Student: The target is a bacterial RNase H type-1 domain-containing protein, or possibly one domain of it: MSKLILYTDGAARGNPGPAALGIVLTDAKGNEIEALGETIGRATNNEAEYHALLRGLERARHHHATELEIRTDSQLLAQQLKGAYRVRAENLKPLNIQAQRALAQFARVAIHHVPRAQNGRADALANQALDRAAVDPTGF

The starting design is a 68-residue minibinder: QTLAEEYYEVYLIYREKSKSDAQNRKNFRHFSRQFRYVIKDYRREKYGAAGAEGDDDDEDEDEEDDDQ

Predicted starting complex, target first:
Amino acid sequence: MSKLILYTDGAARGNPGPAALGIVLTDAKGNEIEALGETIGRATNNEAEYHALLRGLERARHHHATELEIRTDSQLLAQQLKGAYRVRAENLKPLNIQAQRALAQFARVAIHHVPRAQNGRADALANQALDRAAVDPTGF
Amino acid sequence: QTLAEEYYEVYLIYREKSKSDAQNRKNFRHFSRQFRYVIKDYRREKYGAAGAEGDDDDEDEDEEDDDQ
Repeated sequence: MSKLILYTDGAARGNPGPAALGIVLTDAKGNEIEALGETIGRATNNEAEYHALLRGLERARHHHATELEIRTDSQLLAQQLKGAYRVRAENLKPLNIQAQRALAQFARVAIHHVPRAQNGRADALANQALDRAAVDPTGF
Repeated sequence: QTLAEEYYEVYLIYREKSKSDAQNRKNFRHFSRQFRYVIKDYRREKYGAAGAEGDDDDEDEDEEDDDQ
């Protein structure tokens, strides 16, 4: 019976373009359990947001979360998961069902749209992953 | 197997969870509203047209997405 808080951010440089995800998991008191940023190849902004959510859900289950509070600064992601926005883009439909199936595995989930200022660490992780990938591996 | 079957399986999970918890009732309502036509079409495929139209149609009726 473990409640975690999951912050997610997806970033793309171009739409589509080089993309990355950032996630932070905390316990209910705000103590950080895991933080990661990683590139995901080329994606649109909204695809990156979905990938960040999916990786965060996987990590939350790895840490045995049964209840999850999700915080995202993506209005589209939050509203599509809450049923307020329809999923019309064909590239987002398979991501949406993967997300819904993963969400259904938790005993309780709540999804919140938060201001970007409250999602700064996840944002920084995604951008740092992109910055590292932009450095030419052949030397510099 | 199919996308409709995947959504229907998730629908059944949310419906069961909605029986005992306010947040899960909210999540079930959200899921049902967004995917009601996919779920309805799958029920018709699984039970046949006459069976799918029966009295046990428990999807939210006439609720349209606000952003349509």

How does it sit on the target?

Tutor: Every structure and effect on binding here is a computed prediction, not a laboratory measurement. The binder lays two helices against the target. On helix 1, L3, E6, Y7 and V10 gather around target I97, E6 and E9 form salt bridges with target R101, and Y14 rests on target A104. In the connecting loop, D21 pairs with target R108. On helix 2, F31 lies against target Q100, while N24, N27, H30 and Q34 hydrogen-bond to the target backbone at A107, V109, K82 and Y85, respectively. The binder ends in a long acidic tail.

Student: What does S32→A do in helix 2?

Tutor: It scores about level with the starting design, which remains our baseline, the best design so far. Neither serine nor alanine keeps a contact with the target here, so the hydroxyl appears dispensable.

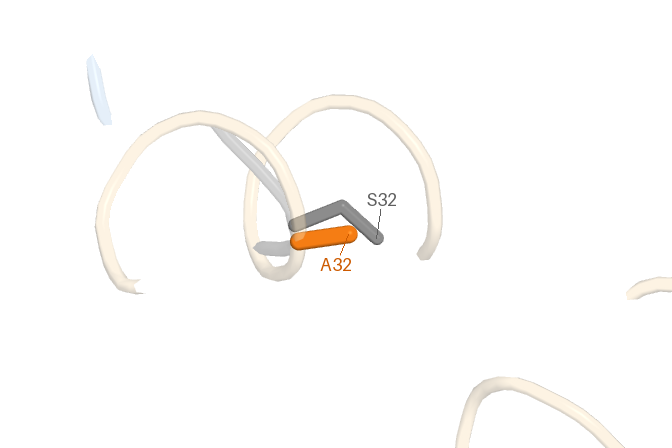
Binder mutation S32→A, with the old side chain gray and the new one orange; target residues, blue in close-ups, are too distant to appear. Throughout, dashed lines are the polar contacts of just the one model drawn; the description keeps to bonds found in a majority of the models.

Student: And Q23→M with R33→M, in the same helix?

Tutor: The variant roughly ties with the baseline and is not kept. Binder Q23 lies against target R108 and A110, whereas methionine meets only R108. Position 33 gives up a glancing contact with target G83, and binder N27 loses its hydrogen bond to target V109, all at little apparent cost.

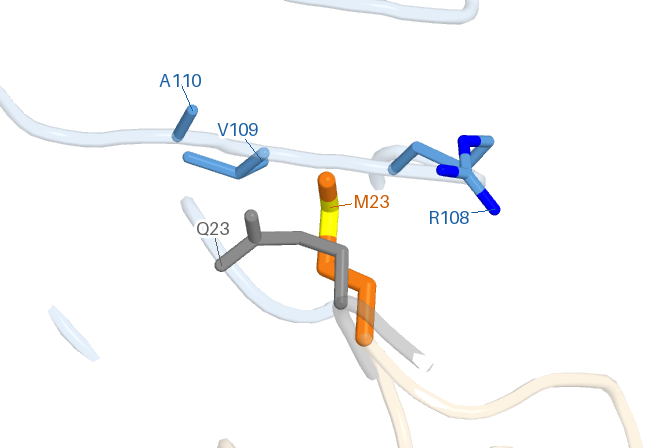
Binder mutation Q23→M beside target R108, V109 and A110.

Student: How about K17→H in helix 1 with Q34→K in helix 2?

Tutor: That scores below the baseline. Binder K17 hydrogen-bonds to the target backbone at A104 and F106, and Q34 does so at Y85. The variant cannot be placed with confidence, so its contacts are unknown. Histidine may lack lysine's reach, but either mutation could be responsible.

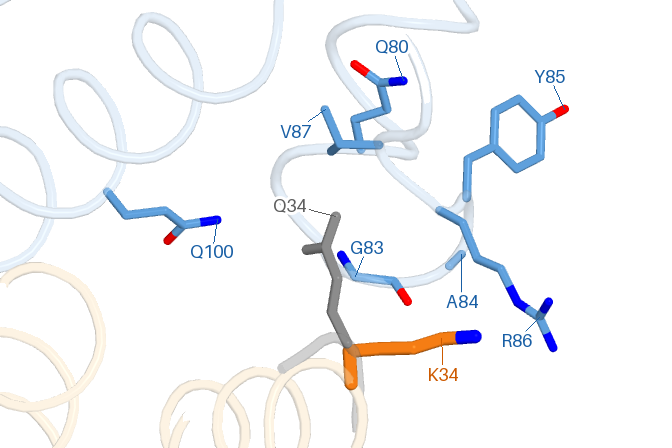
Binder mutation Q34→K, with target residues including G83, Y85 and V87.

Student: What happens with A50→K, in the loop after helix 2?

Tutor: It scores far above the baseline and is carried forward. Neither residue has a lasting contact with the target, yet the binder shifts. Its Q23 now rests on target V109 and hydrogen-bonds to that backbone, and its R33 settles against target G83 as Q34 leaves it. These contacts may contribute, but they do not explain how the lysine brings the shift about.

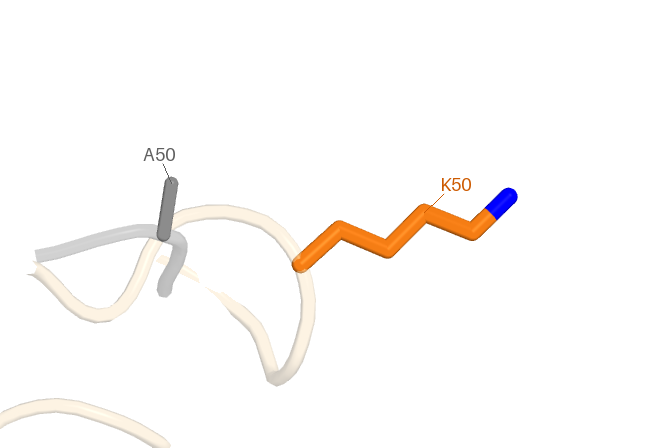
Binder mutation A50→K, with the old binder overlaid on the new pose and no target residue near enough to draw.

Student: With K50 in place, what about E6→D in helix 1 and R33→M?

Tutor: The pair scores far below the baseline. The shorter aspartate still touches target I97 and pairs with target R101. Methionine, however, loses the arginine's hydrogen bond to the backbone of target K82 and its contact with G83. The pose moves, and binder Q23 leaves target V109. R33→M is tolerated in the earlier pair, so arginine may matter more now that it is engaged, though E6→D cannot be cleared.

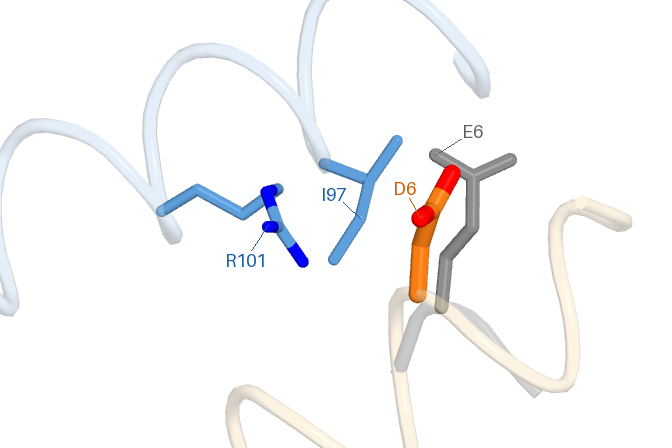
Binder mutation E6→D next to target I97 and R101.

Student: What does Y14→F do in helix 1?

Tutor: This variant scores far below the baseline. The ring stays on target A104, but without the hydroxyl it cannot make the hydrogen bond that Y14 now has with target Q100. The binder shifts, its Q23 leaving target V109 and its R33 leaving target G83. In this sequence, the hydroxyl may help hold the pose.

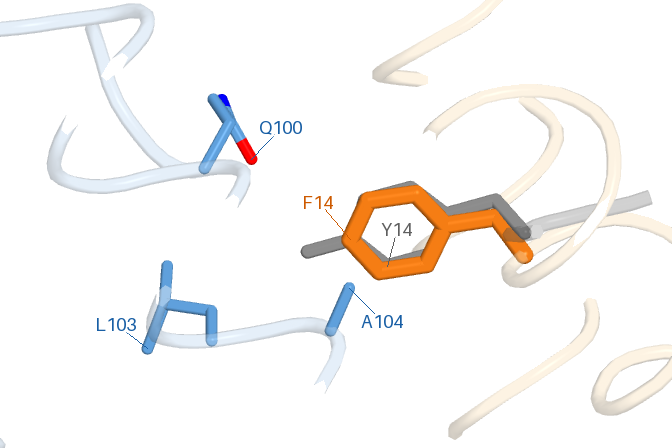
Binder mutation Y14→F among target Q100, L103 and A104.

Student: What about N24→Y, early in helix 2?

Tutor: It lands far below the baseline. Asparagine's small amide hydrogen-bonds to the backbone of target A107, and with tyrosine there is no reliable placement of the binder. A bulky ring probably cannot fit so near that backbone.

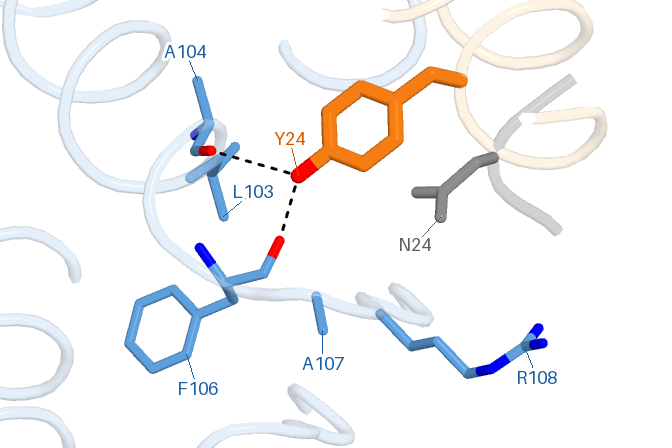
Binder mutation N24→Y, with target residues including F106, A107 and R108.

Student: And Y14→F together with H30→Q in helix 2?

Tutor: Together they score above the baseline, and both join K50 in the new one. Binder F14 again gives up the bond to target Q100, but now lies against target L103 as well as A104. Q30 rests on target K82, as histidine does. Binder I13 also reaches target A104, and the backbone of binder D62 hydrogen-bonds to target R88.

Only H30→Q separates this variant from Y14→F alone, so it makes the difference when F14 is present, although its own contacts do not show why. Perhaps it lets the ring settle where nonpolar packing makes up for the lost bond.

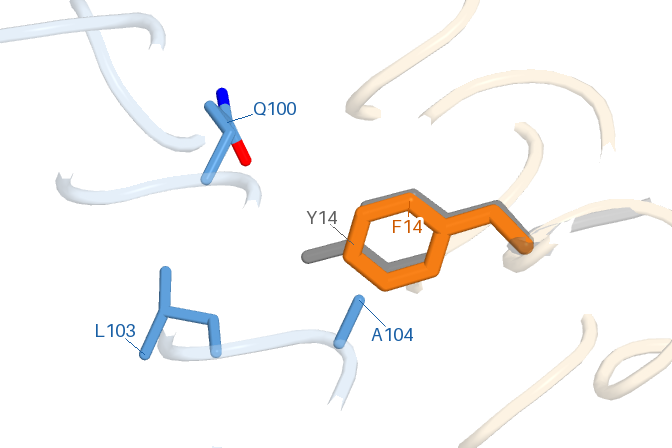
Binder mutation Y14→F, in the variant that also has H30→Q, beside target Q100, L103 and A104.

Student: From there, how does V10→W in helix 1 fare with N27→M in helix 2?

Tutor: Far below the baseline. Binder V10 nestles among target I97, Q100 and R101, and N27 hydrogen-bonds to the backbone of target V109. The variant's pose is too uncertain to read. Tryptophan may be too large for valine's space, and methionine lacks the bonding amide, but the two effects cannot be separated.

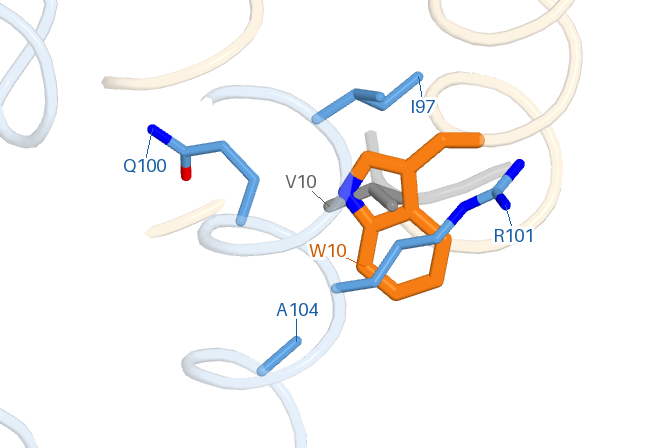
Binder mutation V10→W among target I97, Q100, R101 and A104.

Student: What does Q68→I do at the tip of the tail?

Tutor: It scores about even with the baseline, so Q68 stays. Glutamine only grazes target N15, and isoleucine holds no contact. The bond from binder D62 to target R88 also goes, suggesting that neither contact counts for much.

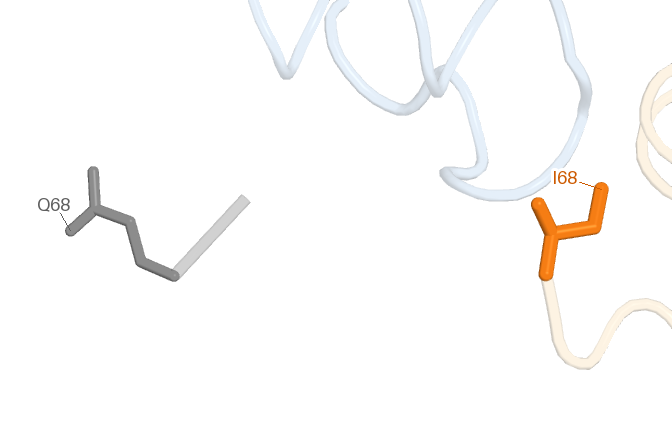
Binder mutation Q68→I, with the old binder overlaid on the new pose and no target residue within drawing distance.

Student: And F14→L?

Tutor: Leucine scores far below the baseline. It keeps target A104 but misses L103, which phenylalanine reaches. The pose shifts, with binder V10 coming off target I97, I13 coming off target A104, and Q23 losing its bond to target V109. Being nonpolar seems insufficient here; the ring's size and shape probably matter.

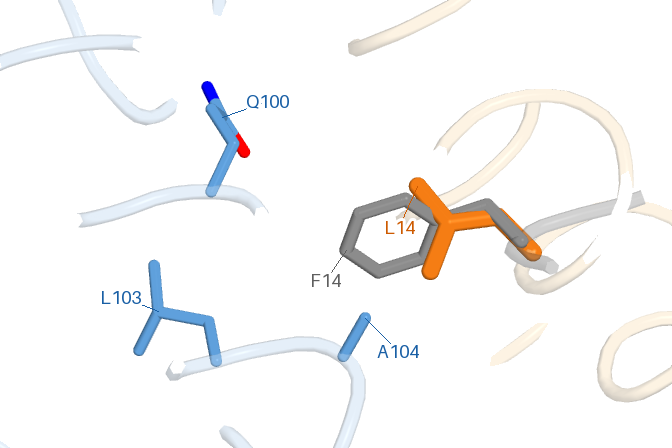
Binder mutation F14→L near target Q100, L103 and A104.

Student: How about L3→A with V10→M, both in helix 1?

Tutor: That combination falls far below the baseline. Binder L3 covers target K93 and I97, and V10 also meets I97. No trustworthy pose emerges for the variant. Shrinking one side chain while lengthening the other may spoil the fit around that isoleucine, though either alone might be enough.

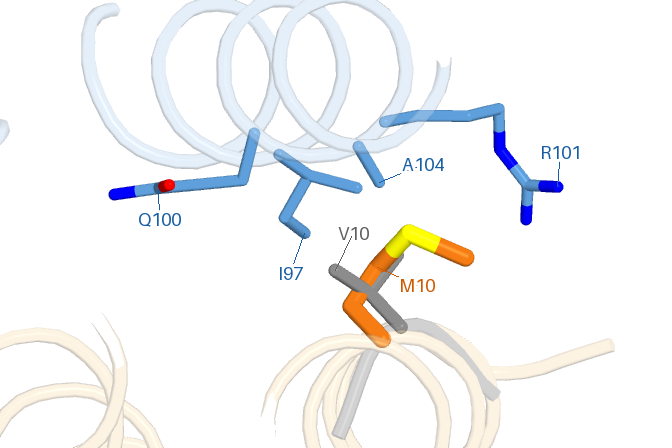
Binder mutation V10→M with target I97, Q100, R101 and A104.

Student: What about D21→P in the connecting loop and E61→K in the tail?

Tutor: They score far below the baseline. Proline still touches target R108 but cannot form aspartate's salt bridge, and lysine loses glutamate's faint contact with target R88. Both mutations remove a negative charge near a target arginine, a plausible cost. Proline could also constrain the loop unfavorably.

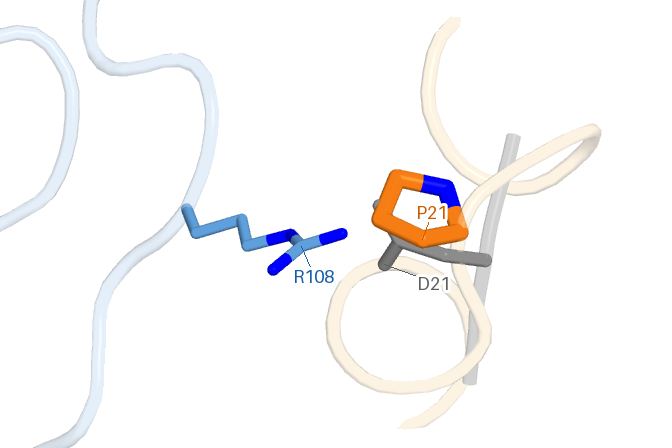
Binder mutation D21→P beside target R108.

Student: And L3→P with R33→W?

Tutor: The result is far below the baseline. Proline gives up leucine's contacts with target K93 and I97, and tryptophan gives up arginine's with target K82 and G83. As the binder shifts, its V10 leaves target I97 too. Proline may disturb the start of helix 1, and a rigid indole may be unable to reach the backbone as arginine does; the blame cannot be divided.

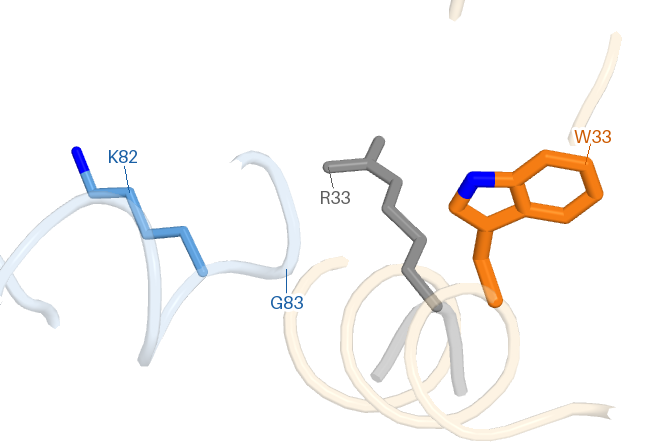
Binder mutation R33→W next to target K82 and G83.

Student: What happens with N24→D plus D67→S in the tail?

Tutor: This pair scores far below the baseline. Aspartate at 24 merely brushes target A107, perhaps because its side chain cannot donate a hydrogen bond as asparagine's does. In the baseline, binder D67 hydrogen-bonds to target T44, N46 and N91 and lies against T44 and L92, despite the like charge of target E47 nearby. Serine only skims target T44 and A89. Either loss could account for the drop.

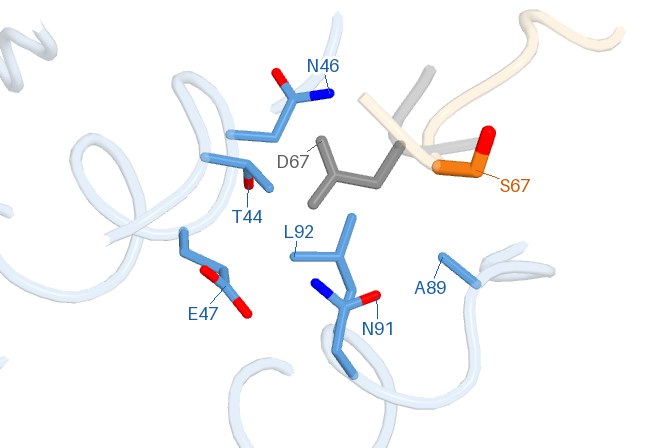
Binder mutation D67→S, with target residues including T44, N46, N91 and L92.

Student: How does D21→W fare with D66→L?

Tutor: It comes out far below the baseline. Tryptophan trades the salt bridge with target R108 for contact with target A107. Binder D66 rests on target R88 and hydrogen-bonds to the backbone of target A89, while leucine just grazes target N46. Both sites seem to suit acids better than nonpolar groups, though neither mutation is seen alone.

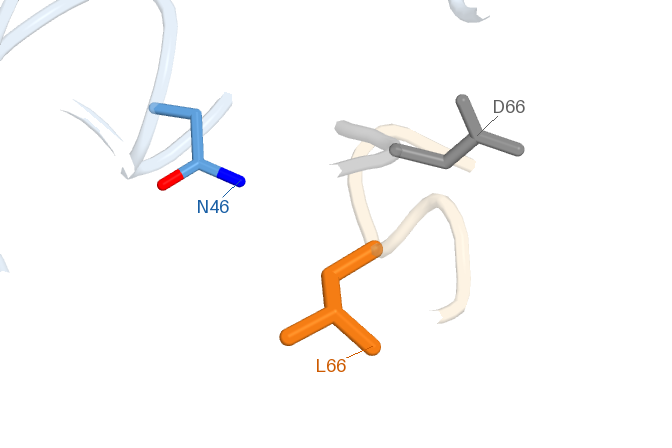
Binder mutation D66→L near target N46, with the old binder overlaid on the new pose.

Student: What does L3→R do?

Tutor: Arginine scores far below the baseline. It gains a salt bridge with target E90, but loses leucine's contact with target I97 and puts a positive charge beside target K93. Farther away, binder F14 leaves target L103 and Q34 leaves target V87. The new ion pair apparently cannot repay the lost nonpolar packing and the repulsion.

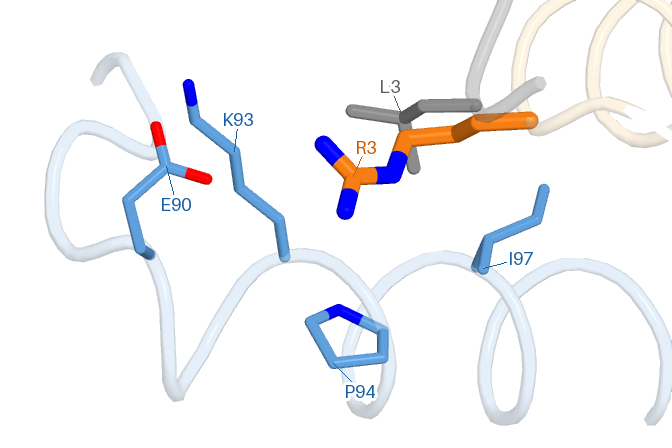
Binder mutation L3→R among target E90, K93, P94 and I97.

Student: And V10→T with Q34→F?

Tutor: These score far below the baseline. Threonine, similar to valine in size but more polar, keeps target Q100 and loses I97 and R101. Phenylalanine lies against target G83, V87 and N96, but cannot make glutamine's hydrogen bonds to the target backbone at Q80, Y85 and V87. Binder D67 also lets go of target T44. Each mutation plausibly mismatches the polarity of its site.

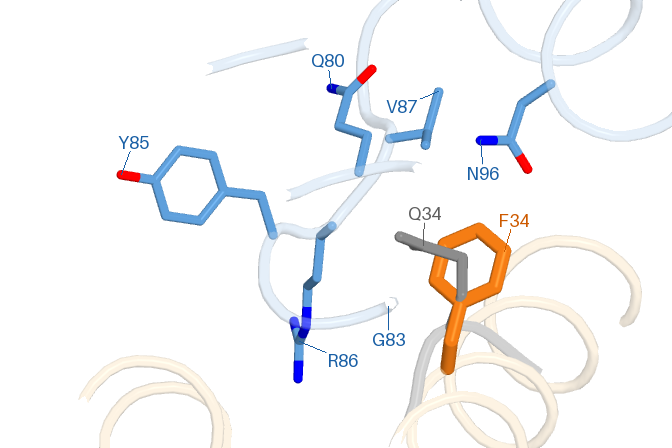
Binder mutation Q34→F, with target residues including Q80, Y85, V87 and N96.

Student: Which design is best overall?

Tutor: The one carrying Y14→F, H30→Q and A50→K, which scores far above the start and has a confidently predicted interface: QTLAEEYYEVYLIFREKSKSDAQNRKNFRQFSRQFRYVIKDYRREKYGAKGAEGDDDDEDEDEEDDDQ

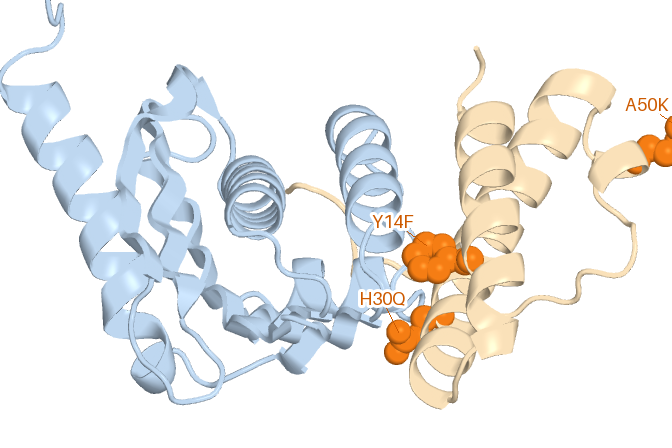
The whole final complex, with the target pale blue, the binder pale orange, and the side chains from Y14→F, H30→Q and A50→K as orange spheres.

Student: So what does this target want from a binder?

Tutor: On helix 1, the predictions favor branched nonpolar side chains, L3 and V10, around target I97, and an aromatic ring at 14 against target L103 and A104. Phenylalanine is favored there with Q30, but not with H30. On helix 2, they favor side chains that hydrogen-bond to the target backbone, notably N24, R33 and Q34. Acids suit the target's arginines and polar groups, with binder D21 at target R108, D65 and D66 at target R88, and D67 at target T44, N46 and N91. They also favor K50, for reasons the contacts leave open.

They disfavor arginine at 3, leucine at 14 and tyrosine at 24. Less certainly, since the evidence comes from paired mutations, they disfavor extra bulk or polarity at 10 and removing the acids at 21, 66 and 67. Binder positions 32 and 68, which hardly meet the target, appear freer to vary.